Antibody changes at the interface with a DUF7660 protein

The target was the DUF7660 domain-containing protein from Nonomuraea glycinis, possibly just one domain of it: MDLVTDTERIVTREDLANFVAALAAAADSPEVDEWENNNLPRFLDGLSGWLYGMRGYFVNQGLNEPEQPSWKLVGEMLAAATLYE

The starting antibody Fv, with heavy (H:) and light (L:) chains each numbered sequentially: VH: EVKLVESGGGLGQPGGSLRLSCATSGFKPKSPHTNWARQPPGKALEWLGFIFNVGKIVTTEYSASVKGRFTISRDNSQGILYLQMNTLRAEDSATYYCARRRKKSLMYWGQGTSVTVSS VL: DVLMTQTPLSLPVSLGDQASISCRFSQSLLFPQLNNGPEWYLQKSGQSPKLLIYKASNRASGVPDRFSGSGSGTDFTLKISRVEAEDLGVYYCFQSLQEPLTFGGGTKLEIK

All structures and binding changes described here were computed, and none was observed experimentally.

1. With H:H33T/H:F50Y/H:V54I/H:R102K, predicted affinity increased over the starting antibody. In CDR-H2, H:Phe50 had only grazed the target's Tyr84, whereas H:Tyr50 packed against it and added a hydrogen bond. H:Ile54 kept valine's contacts with target Thr5 and Leu83, while the smaller H:Thr33 gave up histidine's packing on Tyr84. In CDR-H3, H:Lys102 retained the salt bridge to target Glu36 without arginine's close approach to the like-charged Arg42. The new bond and reduced repulsion may both have helped, and this design became the reference.

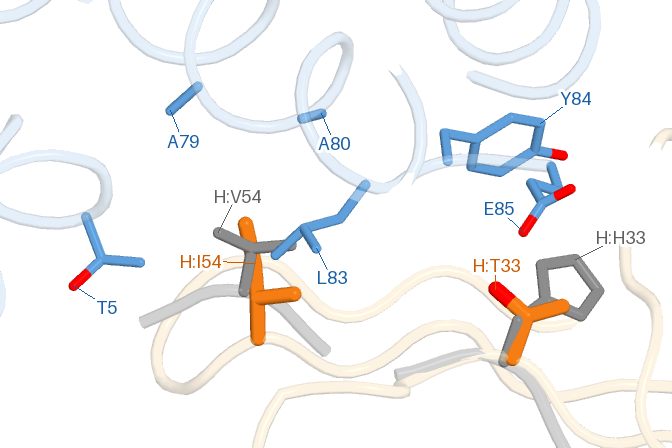
H:V54I and H:H33T near target Thr5, Leu83, Tyr84 and Glu85, with old side chains gray, new ones orange and target residues blue. Each close-up shows one of several predicted models, with close polar atoms joined by dashes; the discussion ignores those that don't recur across predictions.

2. The pair H:P29L/H:K104N was predicted to bind far worse than the reference. In CDR-H1, H:Leu29 reached target Glu34, Trp35, Glu36 and Leu83, where proline had merely brushed Glu34. However, H:Asn104 replaced a salt bridge to target Asp45 with a neutral hydrogen bond. Losing that charge, or proline's restraint on the loop, may have outweighed the extra packing.

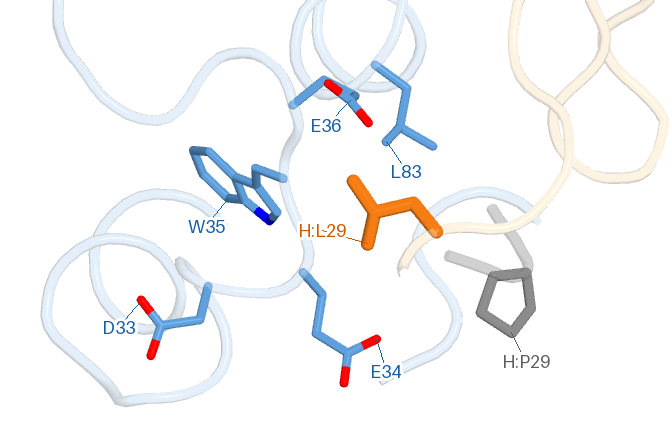
H:P29L beside target Glu34, Trp35, Glu36 and Leu83, with the old binder overlaid on the new pose.

3. H:Y50F/H:V58L/H:K104R/L:F31E was expected to be a weaker binder. Removing the hydroxyl from H:Tyr50 cost the hydrogen bond and most of the contact with target Tyr84, and H:Leu58 lost valine's backbone bond to Asn60. On the other hand, H:Arg104 kept the Asp45 salt bridge and added contacts with Glu85, while L:Glu31 packed against target Tyr52. The CDR-H2 losses plausibly dominated, so the result said little about arginine itself.

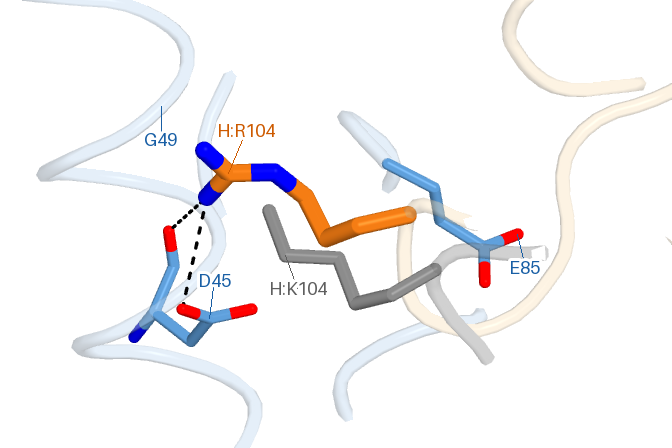
H:K104R with target Asp45, Gly49 and Glu85.

4. Predicted affinity fell sharply with H:I57N/H:K104H. H:Ile57 had rested against target Trp50, Tyr57 and Glu76, and the polar asparagine gained a hydrogen bond to Thr7 but left Trp50. Histidine, usually uncharged, reduced the Asp45 salt bridge to a hydrogen bond, as asparagine had in design 2. The H:Thr60 bond to target Asn60 also disappeared.

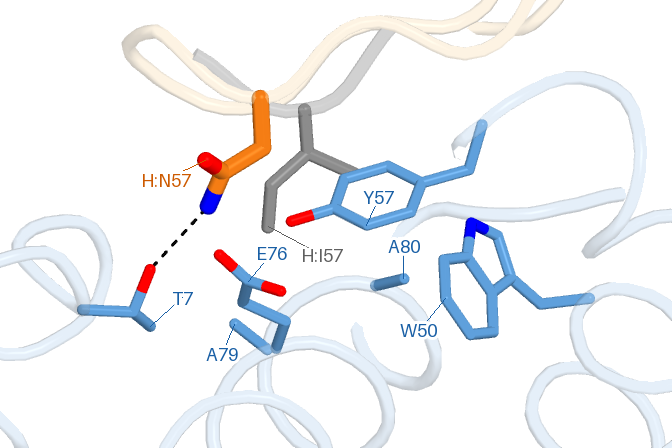
H:I57N among target Thr7, Trp50, Tyr57 and Glu76.

5. The combination H:Y50F/H:F52L/H:R100K/L:L97F was predicted to destabilize the complex greatly. No reliable binding arrangement emerged, so the new contacts could not be read. The changes removed the hydroxyl that bonded to target Tyr84, shortened the residue bridging to Glu36, and took away the H:Phe52 ring that lay against Trp50, Ala80, Leu83 and Tyr84. L:Leu97 had made no consistent contact.

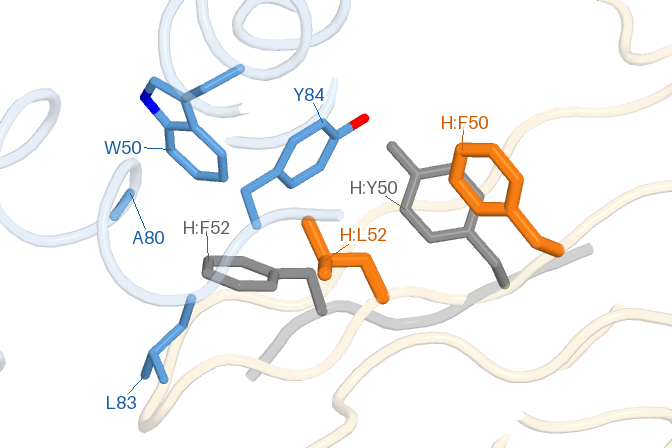
H:F52L and H:Y50F near target Trp50, Ala80, Leu83 and Tyr84.

6. H:V58P/L:Q98Y was predicted to bind better. H:Pro58 preserved the backbone hydrogen bond to target Asn60 and also packed against that residue, perhaps while stiffening CDR-H2. Neither residue at position 98 in CDR-L3 touched the target consistently. Elsewhere, H:Thr33 gained a bond to the Glu85 backbone, H:Ile57 shifted from Trp50 and Glu76 toward Gln61, and H:Lys56 left Glu8. Proline seemed the likelier contributor, but both changes went into the new reference.

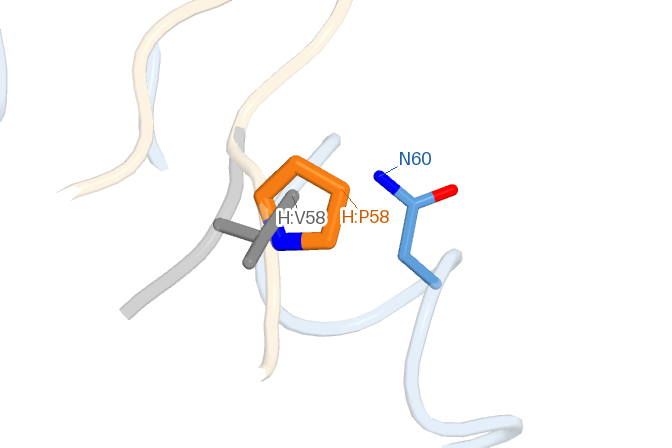
H:V58P next to target Asn60.

7. For H:K30S/H:T33F/H:P58L/H:R101K, predicted affinity decreased greatly, and the antibody could not be placed with confidence. In the reference, H:Thr33 and H:Arg101 both hydrogen-bonded to the backbone of the target's terminal Glu85, H:Lys30 leaned on Leu83, and H:Pro58 held Asn60. A bulky phenylalanine without a hydroxyl might have fitted poorly beside Glu85, though any of the changes could have contributed.

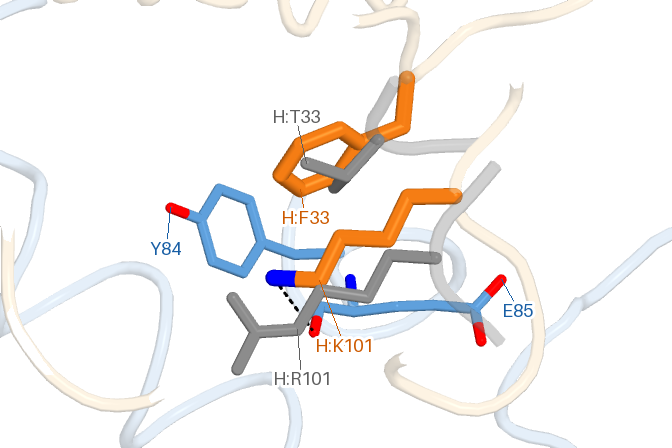
H:T33F and H:R101K beside target Tyr84 and Glu85.

8. H:K30F/H:I54R was expected to be a much weaker binder. Both original residues had packed against target Leu83, with H:Ile54 also touching Ala79. Arginine would bring a charge to this nonpolar patch, and phenylalanine would replace a flexible chain with a rigid ring. These remained guesses, since the modelled placement was unreliable.

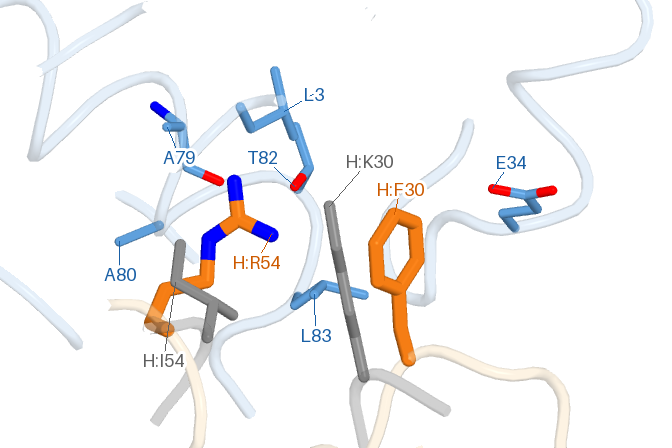
H:I54R and H:K30F around target Glu34, Ala79, Ala80 and Leu83.

9. The design carrying H:P58D/H:R100Y was predicted to bind much worse. H:Asp58 kept the backbone bond to target Asn60 but lost proline's packing. H:Tyr100 gave up the Glu36 salt bridge and found no lasting contact in return. CDR-H1 also lost its bonds to the Asp33 and Glu85 backbones. Adding a negative charge and removing a positive one probably suited this acidic target poorly.

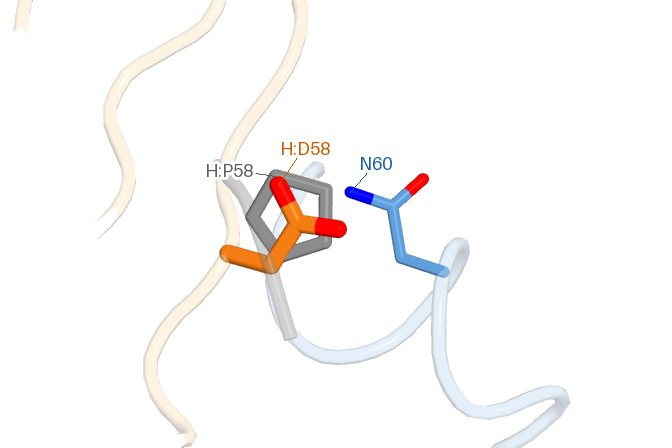
H:P58D next to target Asn60.

10. A large drop in predicted affinity followed H:T59W/H:K103E, leaving the binding geometry uncertain. The small H:Thr59 had hydrogen-bonded to target Trp50 and packed against Tyr57, in a space that tryptophan may have overfilled. H:Lys103 had bonded to Glu85 through its backbone, and reversing its charge could have repelled that acidic residue.

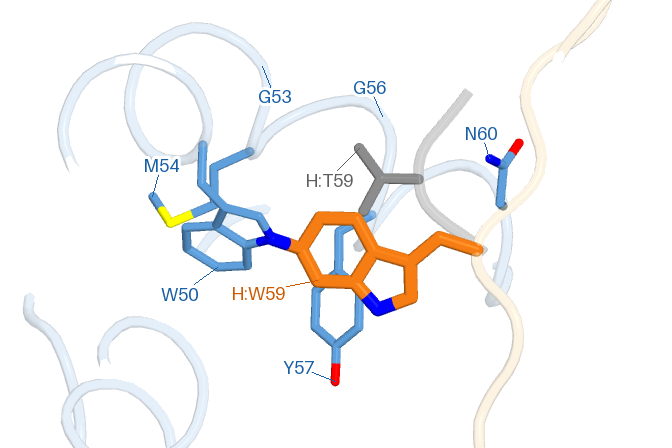
H:T59W among target Trp50, Gly53, Gly56, Tyr57 and Asn60.

11. H:P32S/H:Y50A/H:I54L/H:R101N was predicted to destabilize the complex severely, and no trustworthy arrangement was found. Alanine removed both the ring and the hydroxyl that had met target Tyr84, while asparagine shortened and neutralized a partner of Glu85. Those losses seemed more serious than replacing H:Pro32, which scarcely reached Leu83, or reshaping H:Ile54 beside Ala79 and Leu83, but the effects were not separated.

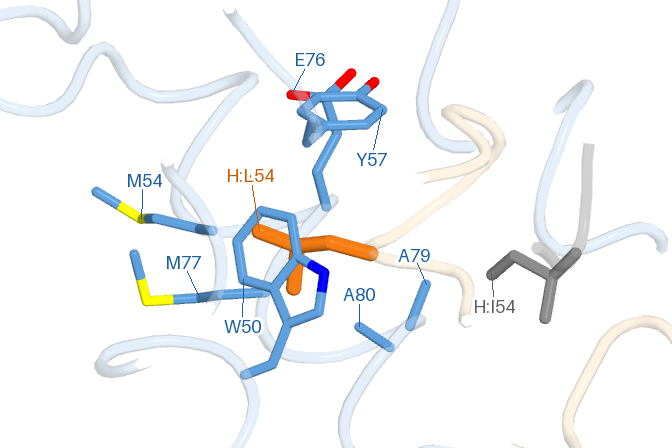
H:I54L with target Trp50, Tyr57, Ala79 and Ala80, with the variant overlaid on the earlier design's pose.

12. With H:K103R/H:K104R, predicted affinity increased. In the reference, H:Lys104 packed against target Asp45 and bonded to its backbone. Arginine kept those contacts, formed a salt bridge with Asp45, and engaged Glu85 through packing and a backbone bond. H:Arg103 kept its own backbone bond to Glu85 and packed against target Arg42 despite their like charges. Elsewhere, H:Lys56 gained a salt bridge to Glu8, while L:Lys55 lost its bridge to Asp45. Arginine's broad charged group probably suited this site, with its benefit perhaps masked in design 3. Both changes were carried into the reference.

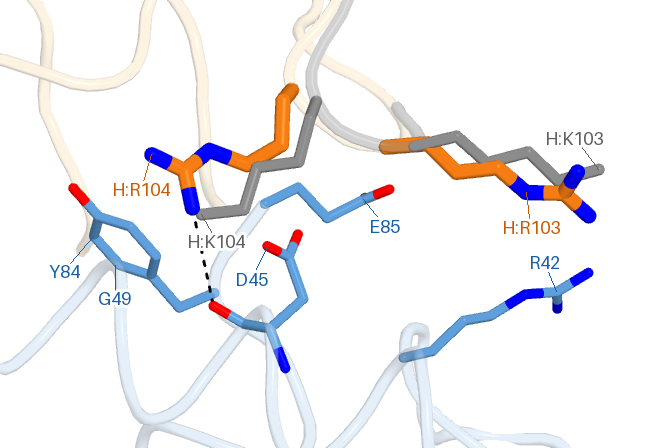
H:K104R and H:K103R with target Arg42, Asp45 and Glu85.

13. H:F52H/H:R101Y was expected to be a far weaker binder. Histidine offered a smaller, more polar ring to the hydrophobic patch of target Trp50, Ala80, Leu83 and Tyr84, and tyrosine removed the positive charge beside Glu85. Either could have mattered, but the model was too uncertain to show new contacts.

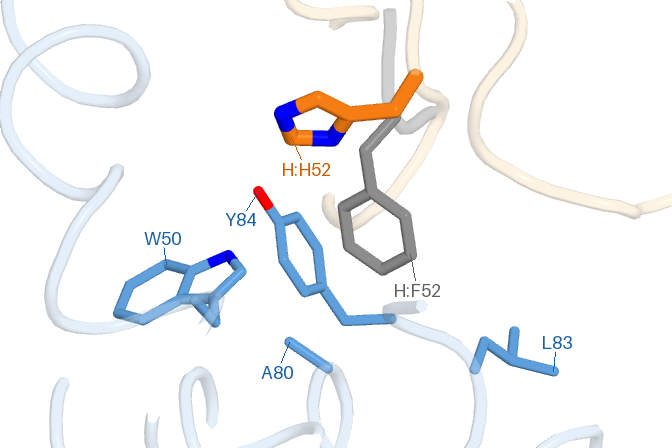
H:F52H facing target Trp50, Ala80, Leu83 and Tyr84.

14. Predicted affinity decreased steeply for H:F52L/L:L97P, again without a dependable placement. L:Leu97 had made only glancing contact with target Tyr52, although proline could have distorted CDR-L3. As in design 5, leucine replaced the H:Phe52 ring, suggesting that hydrophobicity alone was not enough against Trp50 and Tyr84.

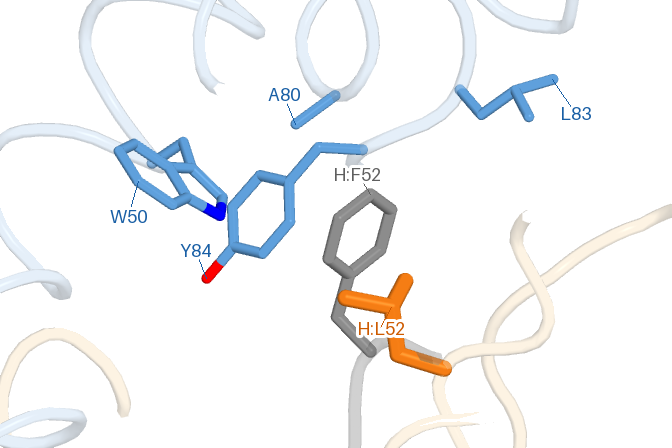
H:F52L facing target Trp50, Ala80, Leu83 and Tyr84.

15. H:P32R/H:F52I/H:G55P/H:P58V was predicted to bind far worse. H:Ile52 touched target Tyr84 but no longer Trp50, Ala80 or Leu83. Neither H:Arg32 nor H:Val58 made a persistent contact, so position 58 lost its bond to Asn60. The bonds from H:Tyr50 to Tyr84 and from H:Thr33 to Glu85 also vanished. New packing of H:Pro55 against target Thr5 apparently did little to offset these losses.

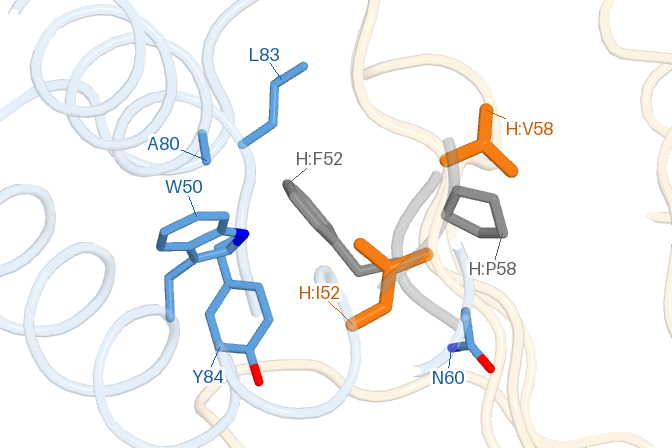
H:F52I and H:P58V with target Trp50, Asn60, Leu83 and Tyr84.

Design 12 was the best overall and was predicted to bind far better than the starting antibody, with a confidently modelled interface. It carried H:H33T/H:F50Y/H:V54I/H:V58P/H:R102K/H:K103R/H:K104R/L:Q98Y.

Its sequence was: VH: EVKLVESGGGLGQPGGSLRLSCATSGFKPKSPTTNWARQPPGKALEWLGYIFNIGKIPTTEYSASVKGRFTISRDNSQGILYLQMNTLRAEDSATYYCARRKRRSLMYWGQGTSVTVSS VL: DVLMTQTPLSLPVSLGDQASISCRFSQSLLFPQLNNGPEWYLQKSGQSPKLLIYKASNRASGVPDRFSGSGSGTDFTLKISRVEAEDLGVYYCFQSLYEPLTFGGGTKLEIK

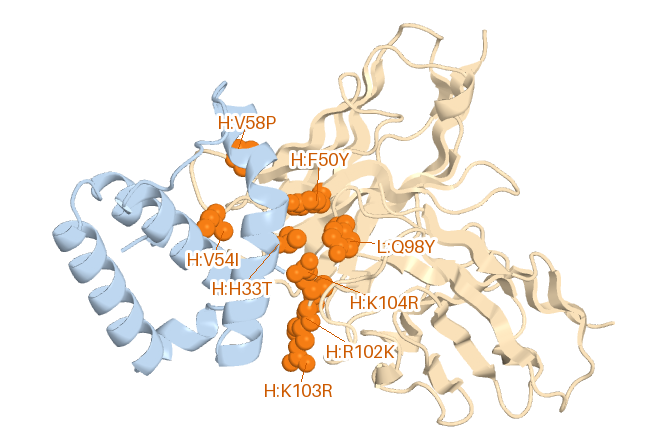
The whole final complex, with the target pale blue, the binder pale orange and side chains that differ from the start as orange spheres.

The heavy chain carried most of this interface, and because changes always came in groups, the preferences at single positions remained inferences. At the target's hydrophobic patch, the predictions favored H:Phe52 against Trp50, Ala80, Leu83 and Tyr84, the H:Tyr50 hydroxyl bonded to Tyr84, and nonpolar H:Ile54 beside Ala79 and Leu83. Around target Trp50, Tyr57 and Asn60, they favored hydrophobic H:Ile57, rigid H:Pro58 and the small hydrogen-bonding H:Thr59.

At the acidic sites, they favored an arginine-rich CDR-H3, with H:Arg100 at Glu36 and Glu85, H:Arg104 at Asp45, and H:Arg101 and H:Arg103 holding Glu85 alongside the small H:Thr33. They weighed against replacing H:Phe52, removing the H:Tyr50 hydroxyl, putting bulky rings in place of H:Thr33 or H:Thr59, adding charge beside Leu83 at heavy position 54, and neutralizing or reversing the positive charges of CDR-H3.